# Designing a nanobody against an AlpA family regulator

The target is a bacterial AlpA family transcriptional regulator: MYLEENKTKEDYKRDLSNTKVLRMKELPDVVGAKSSTIYTWIREGKFPAPKKMQRISIWDKDVVENWVAEKLAS

The starting nanobody, numbered sequentially rather than by an antibody scheme, is: QVQLQESGGGLVQAGGSLRLSCAGSGRTFGGFIMAWFRQAPGKEREFVSSIGRNRTSTVYRDSVKGRFTIARDNAANAVYLQMNSLKPEDTAVYYCAALIGEDGKQYWGQGTQVTVSS

Predicted starting complex, target first:
Amino acid sequence: MYLEENKTKEDYKRDLSNTKVLRMKELPDVVGAKSSTIYTWIREGKFPAPKKMQRISIWDKDVVENWVAEKLAS
Amino acid sequence: QVQLQESGGGLVQAGGSLRLSCAGSGRTFGGFIMAWFRQAPGKEREFVSSIGRNRTSTVYRDSVKGRFTIARDNAANAVYLQMNSLKPEDTAVYYCAALIGEDGKQYWGQGTQVTVSS
């Protein structure tokens, strides 16, 4: 019933292995930047724009991962 | 001194496996996107794989998908690359890198040679 002792922040992060979409709350840990930086990148056209699904911004995980690979390759 | 040090390279026959390790020292790297790159003689360095701060966020170049697996252990300050079904075209010097983190600096290891004989 009580919260498990000795759990780390990593233990409570969403498992992204089986998801196809990401939300802003997950992006910082995927792209290595704060959400404010990511919003700036979107505004400047440097990061994929979100899709809207019923007022919720989402990103295709594959699109974001390809962006990361291309950014690291450059 | 802040360092990344690769190990685990060597000579292996085609179809074989190797496990590369990358040990961080002088600071923790858990806040970084960590990556493996490789460079064959006469070729440009190329991206192999990356892992996010969320360790389930992994990216692979297409030619290694299904054969290579990246992992990280933040308690050990380490990153790993399990390489299975190795091919001669995988022959290269493999570099560990910490490329995207909060201090804006990039950190690179010295590289480890992987040679895959046919």
């Amino acid at each position: 019933m009580y919260l498990e002792e000795n759990k780390t922040k990593e233990d409570y992060k969403r498992d992204l292995s089986n998801t196809k979409v990401l939300r802003m709350k997950e992006l910082p840990d995927v792209v290595g930047a704060k959400s404010s930086t990511i919003y700036t990148w979107i505004r400047e056209g440097k990061f994929p724009a979100p899709k809207k699904m019923q007022r919720i911004s989402i990103w295709d995980k594959d699109v974001v991962e390809n962006w990361v690979a291309e950014k690291l390759a450059s | 001194q802040v360092q990344l040090q690769e190990s685990g390279g060597g000579l292996v026959q085609a179809g074989g496996s190797l496990r590369l390790s990358c040990a961080g020292s002088g600071r923790t790297f858990g806040g970084f996107i960590m990556a493996w790159f490789r460079q064959a003689p006469g070729k440009e360095r190329e991206f192999v794989s990356s892992i996010g701060r969320n360790r389930t966020s992994t990216v692979y170049r297409d030619s290694v998908k299904g054969r290579f697996t990246i992992a990280r252990d933040n308690a050990a300050n380490a990153v790993y690359l399990q390489m299975n079904s190795l091919k001669p075209e995988d022959t290269a010097v493999y570099y560990c890198a910490a490329l995207i983190g909060e201090d804006g600096k990039q950190y690179w290891g010295q590289g480890t040679q992987v040679t895959v004989s046919s």

All structures and outcomes here are computed predictions, and none has been checked by experiment.

## CDR2 and its surroundings

Is G52R expected to increase the binder's affinity? No, a large decrease is expected. The binder's G52 in CDR2 only grazes target D29, and the mutant has no reliable pose. Arginine might seem a good partner for aspartate, but probably lacks room here.

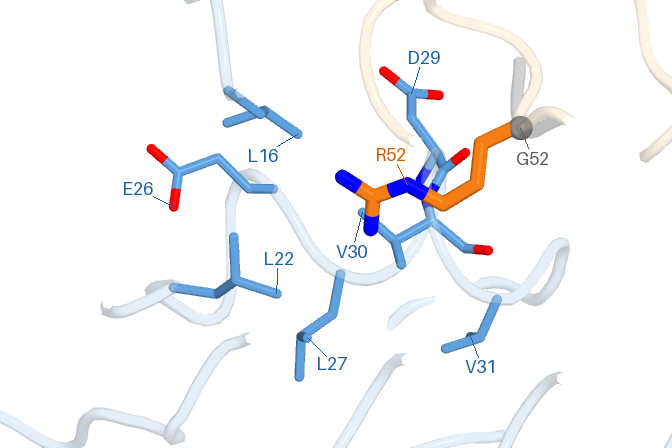
G52R laid onto the parent's pose near target D29, V30 and V31, with the old side chain gray, the new one orange and target residues blue. Dashes in these pictures mark polar contacts in a single prediction; the description keeps to bonds found in a majority of the models.

Does T58K make this a weaker binder? Yes, it is predicted to be weaker. T58 in CDR2 makes only glancing contact with target E65, and the lysine mutant cannot be placed confidently. So marginal a contact does little to explain the loss.

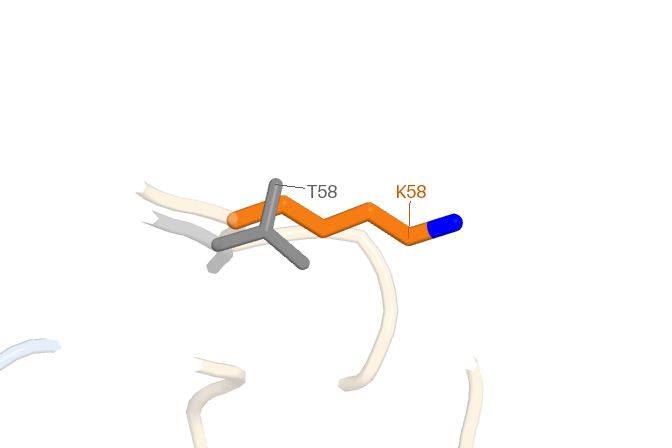
T58K, with no target residue close enough to be drawn.

## CDR3 and the target's last helix

Should we expect Q106R to boost binding? Yes, a boost is likely. Q106 in CDR3 has no lasting target contact, whereas arginine lies against target L72 and hydrogen-bonds to the backbone of K71 and L72. Exposed carbonyls at a helix end plausibly suit its positive charge. The binder's E102 also gains contacts with target A33 and K34, though its R55 loses a salt bridge and its I100 loses packing. This mutant becomes the parent.

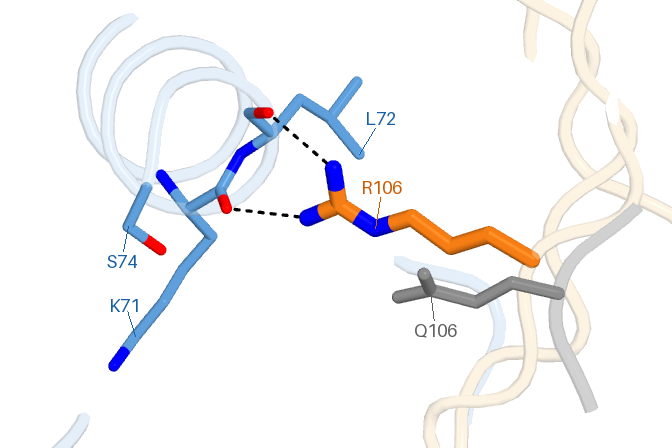
Q106R beside target K71, L72 and S74.

## Along the two binding loops

Does binding survive R53L with N54K intact? No, it is predicted to weaken sharply. In the parent's CDR2, R53 forms a salt bridge with target D29 and hydrogen-bonds to the P28 backbone, while N54 rests against target K13 and L16 and bonds to the R14 backbone. No dependable pose remains. Leucine cannot make R53's polar side-chain contacts, but either substitution could be responsible.

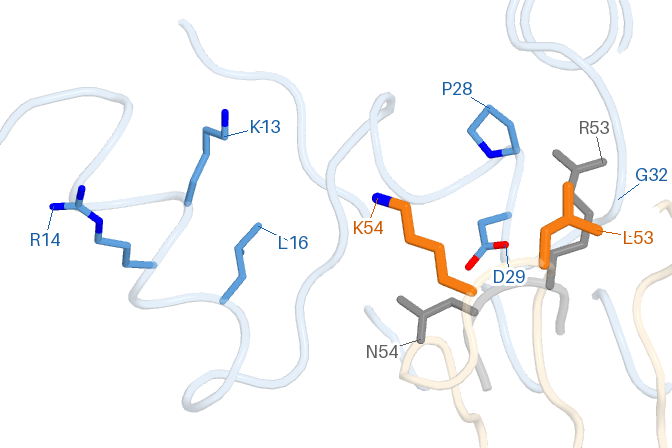
R53L and N54K near target K13, R14, P28 and D29.

Do T58I and G101L together render the binder less effective? Yes, far less effective, by prediction. The parent's T58 barely reaches target E65, its G101 in CDR3 just brushes target G32, and the mutant's placement is uncertain. Since T58K also fared poorly, position 58 is a suspect, though this pair cannot prove it.

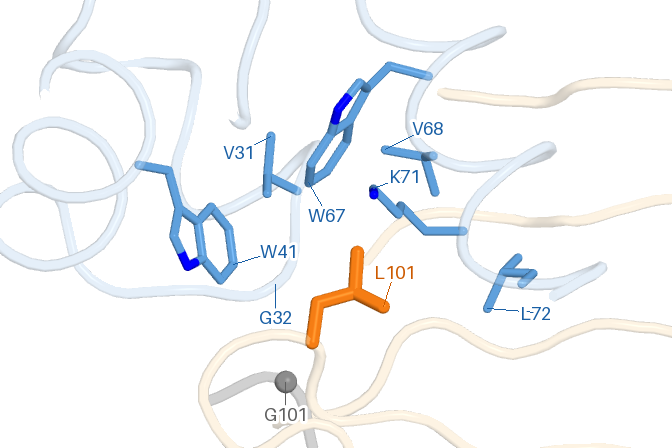
G101L near target V31, G32, K71 and L72.

Is T56L with V59T expected to raise affinity? No, a steep drop is expected, with no trustworthy pose. In CDR2, T56 sits against target D15 and hydrogen-bonds to the L16 backbone, while V59 contacts target E65, V68 and A69. One substitution removes a hydroxyl and the other adds one to a partly greasy patch, so either might hurt.

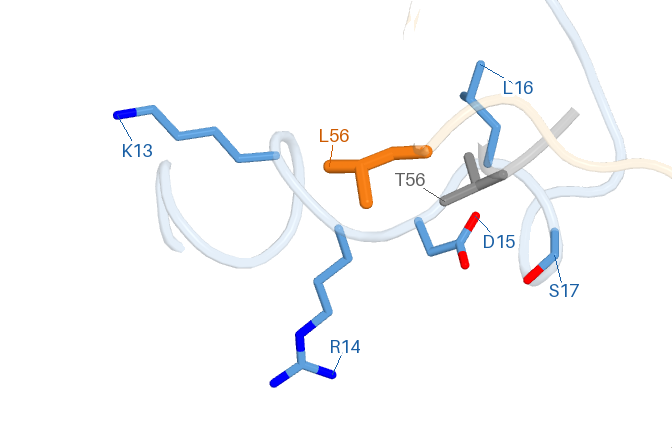
T56L beside the target loop from K13 to S17.

Does combining L99F and R106S weaken the binder? Yes, it is modelled as much weaker, and no convincing pose emerges. Both parent residues, in CDR3, lean on target L72. Serine is probably too short to replace R106's backbone bonds, and phenylalanine may crowd the site, but their effects are not separated.

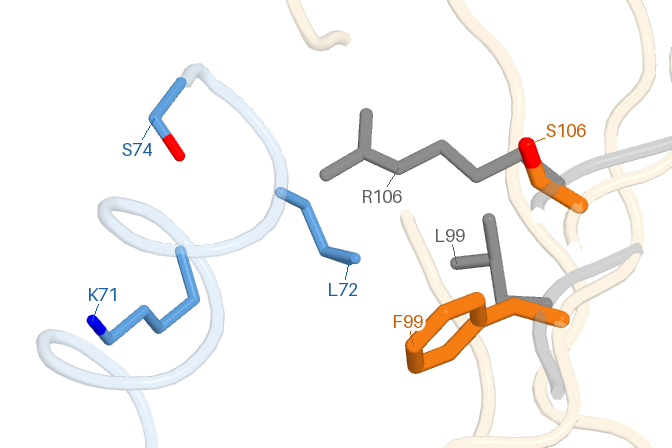
L99F and R106S laid onto the parent's pose near target K71, L72 and S74.

Should we expect a boost from N54K alone? No, expect a large decline. The mutant has no reliable pose, so this substitution is damaging even with the binder's R53 in place. Asparagine's compact amide bonds to the backbone of target R14; lysine presumably fits poorly and brings positive charge close to target K13 and R14.

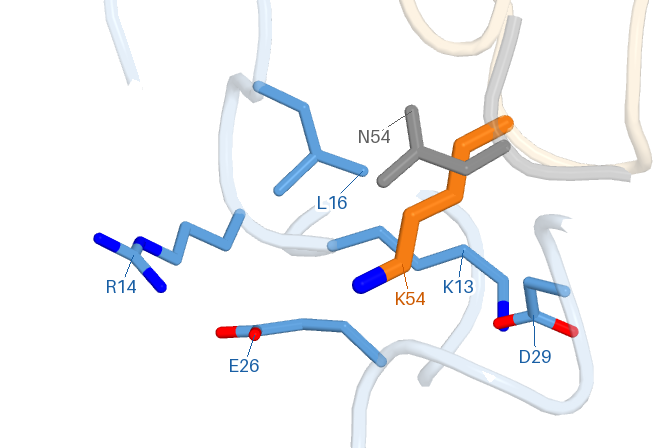
N54K laid onto the parent's pose near target K13, R14 and L16.

## Around the target's K71

Does binding survive G101L with G104D? Yes, and it is predicted to improve. Neither CDR3 glycine offered the target much. Now L101 nestles against target K71 and L72, and D104 forms a salt bridge with K71, so both the lysine's hydrocarbon stem and its charge may be put to use. The credit cannot be divided, but L101 can evidently be accommodated, which adds to the suspicion of T58I. Both substitutions enter the parent.

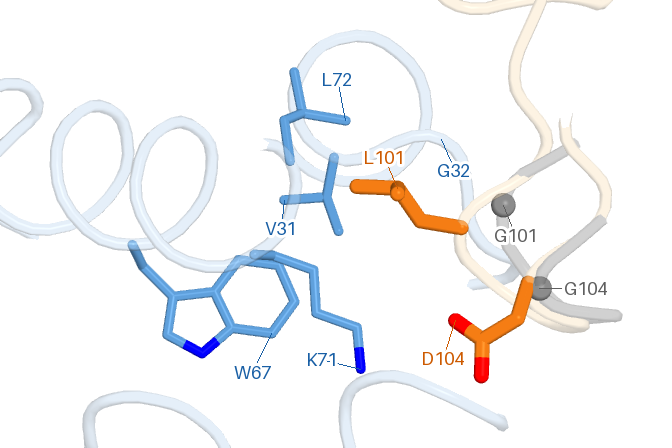
G101L and G104D near target W67, K71 and L72.

Do D104E and R106Q make the binder less effective? Yes, less effective in the prediction. Despite keeping the charge, E104 trades the salt bridge for a faint touch on target K71. Q106 loses arginine's backbone bonds, and the binder's L101 slips off target L72. Undoing the helpful Q106R likely contributes, so glutamate's own cost is unclear.

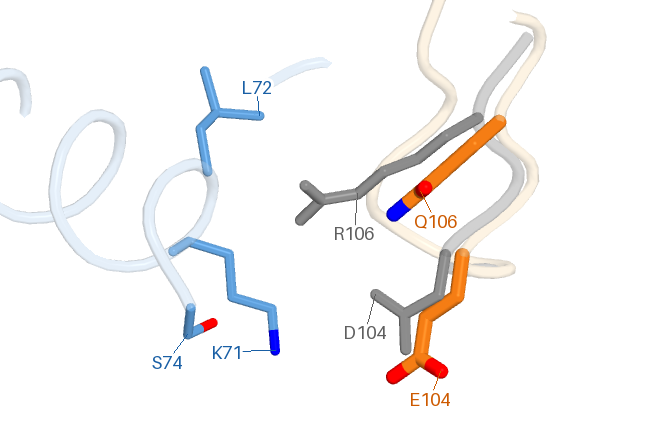
D104E and R106Q beside target K71, L72 and S74.

## The target's L16 and L72 patches

Is T56S with S57M expected to increase affinity? No, essentially no change is expected. S56 keeps threonine's contacts with target D15 and L16. Where S57 met only target V30, methionine also reaches L16, L22 and K61, while the binder's F47 loses target A73. The broader contact brings no clear gain, and the parent stays.

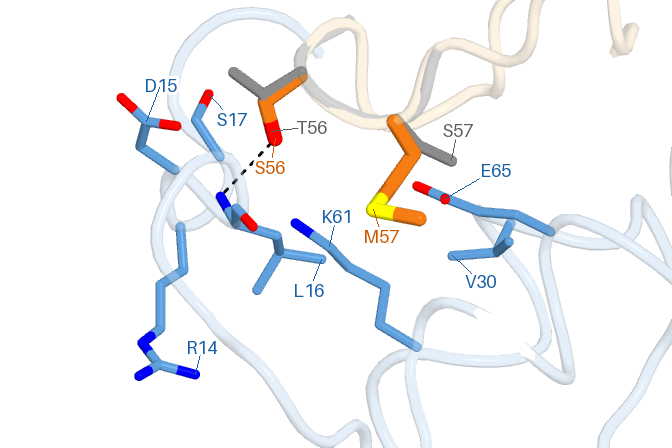
T56S and S57M near target D15, L16, V30 and K61.

Do L99V and D103Y make a weaker binder? Not weaker; the prediction is stronger, in fact. The smaller V99 still presses on target L72, and Y103 skims target K34 where aspartate had no stable contact. These modest CDR3 differences do not really explain the gain or show which substitution supplies it. The pair is carried forward.

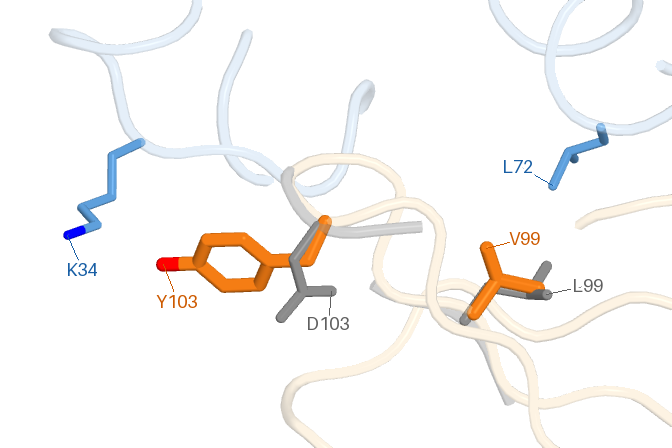
L99V and D103Y with target L72 and K34.

Should we expect T56S alone to boost binding? No, expect about the same. Serine preserves the contact with target D15 and the hydrogen bond to the L16 backbone, and adds some packing on L16. Threonine's methyl group seems dispensable, but the parent keeps T56.

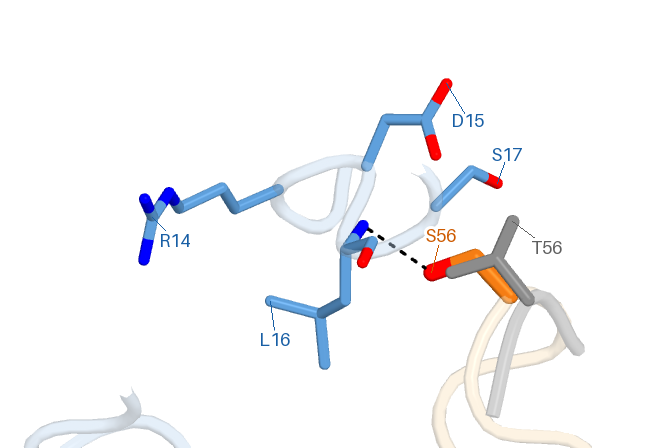
T56S beside target R14, D15, L16 and S17.

## From the target's D29 to E65

Does binding come through R53K with I100Y intact? No, it is predicted to weaken. K53 keeps the salt bridge to target D29 but loses hydrogen bonds with target P28 and K13, suggesting that arginine supplies more than charge. Y100 also gives up isoleucine's light touch on target G32, and may share the blame.

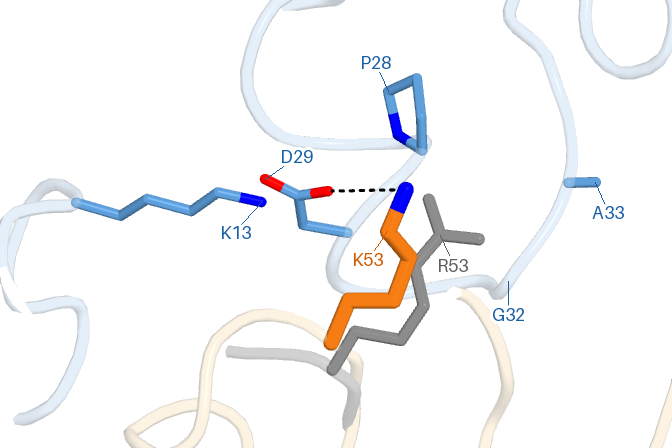
R53K near target K13, P28 and D29.

Do S50G and V59Y render the binder less effective? Yes, far less, according to the prediction. S50, at the start of CDR2, grazes target V68 and L72; glycine grazes only L72. Y59 retains valine's contact with target E65, adds V68 and hydrogen-bonds to the V30 backbone. These extra contacts do not account for the loss, and neither substitution is isolated.

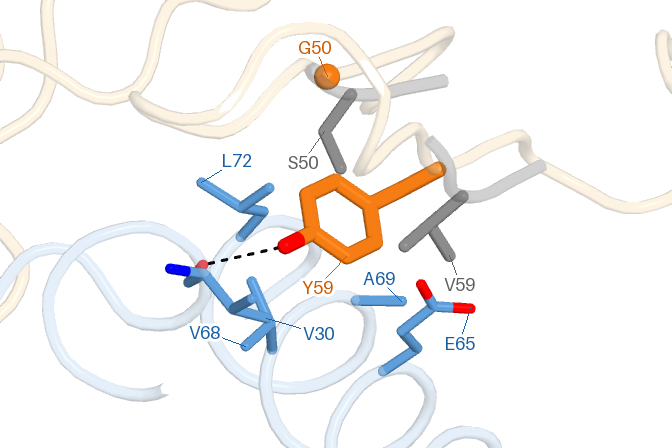
S50G and V59Y near target V30, E65, V68 and L72.

## The target's K34 and the edges of the site

Is T56H with E102H expected to increase affinity? No, a large decrease is expected. H56 still meets target D15 and L16 but lacks the backbone hydrogen bond. The parent's E102 lies along target A33, K34 and T37, bonding to T37 and the K34 backbone, whereas H102 merely rests on T37. Lost hydrogen bonds in either loop are a plausible cause.

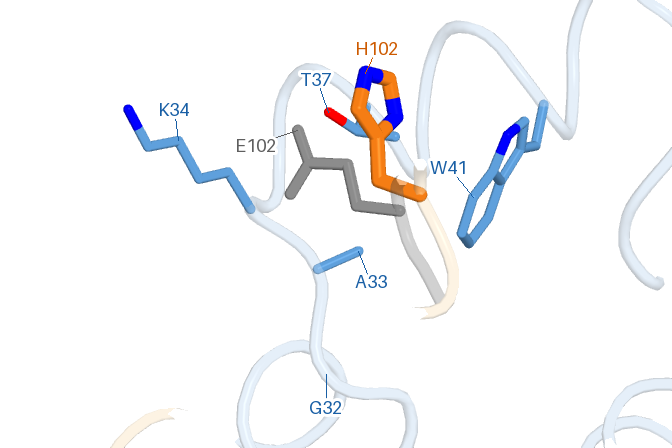
E102H near target A33, K34, T37 and W41.

Do S50A and Y103F leave a weaker binder? Not weaker, just roughly equivalent as modelled. A50 keeps a slight contact with target L72 but not V68, while the binder's F103 and E102 lose their side-chain contact with target K34. Neither removed hydroxyl appears essential, and the parent is unchanged.

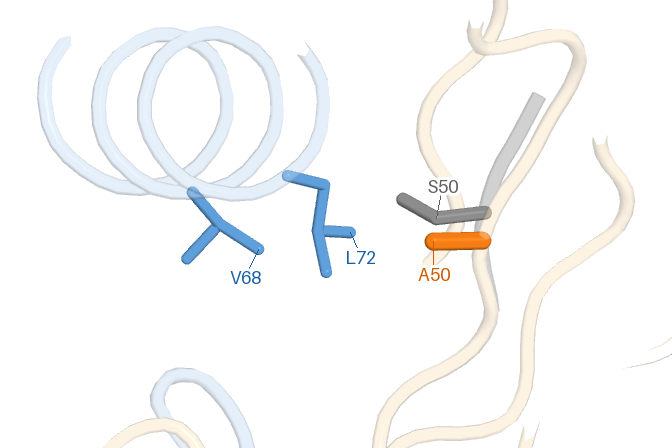
S50A beside target V68 and L72.

## What this target wants

The best design carries L99V, G101L, D103Y, G104D and Q106R, all in CDR3. It has a confidently modelled interface and is predicted to bind far better than the start: QVQLQESGGGLVQAGGSLRLSCAGSGRTFGGFIMAWFRQAPGKEREFVSSIGRNRTSTVYRDSVKGRFTIARDNAANAVYLQMNSLKPEDTAVYYCAAVILEYDKRYWGQGTQVTVSS

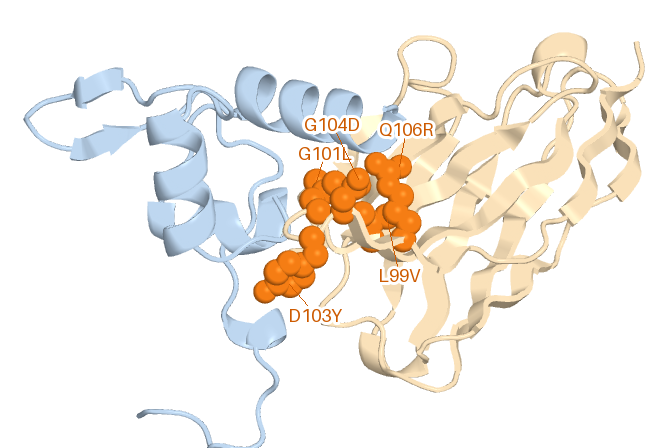
The final complex, with the target pale blue, the binder pale orange and side chains that differ from the start as orange spheres.

The predictions favor nonpolar cover for target L72, supplied by the binder's framework F37 and F47 along with V99 and L101, and an arginine at 106 to bond with the nearby backbone. Aspartate at 104 belongs to a favorable pair, although its salt bridge to target K71 is not a firm feature of the final model.

Elsewhere they favor precise hydrogen bonding from the binder: arginine at 53 for target P28 and D29, asparagine at 54 for the R14 backbone, threonine or serine at 56 for the L16 backbone, and glutamate at 102 for K34 and T37.

They disfavor arginine at binder position 52 and lysine at 54 or 58. Bulky residues at 56 and replacements for V59 also look risky, though those were tried only in pairs. Positions 50, 57 and 103 tolerate some change, but extra contact alone does not guarantee better predicted binding.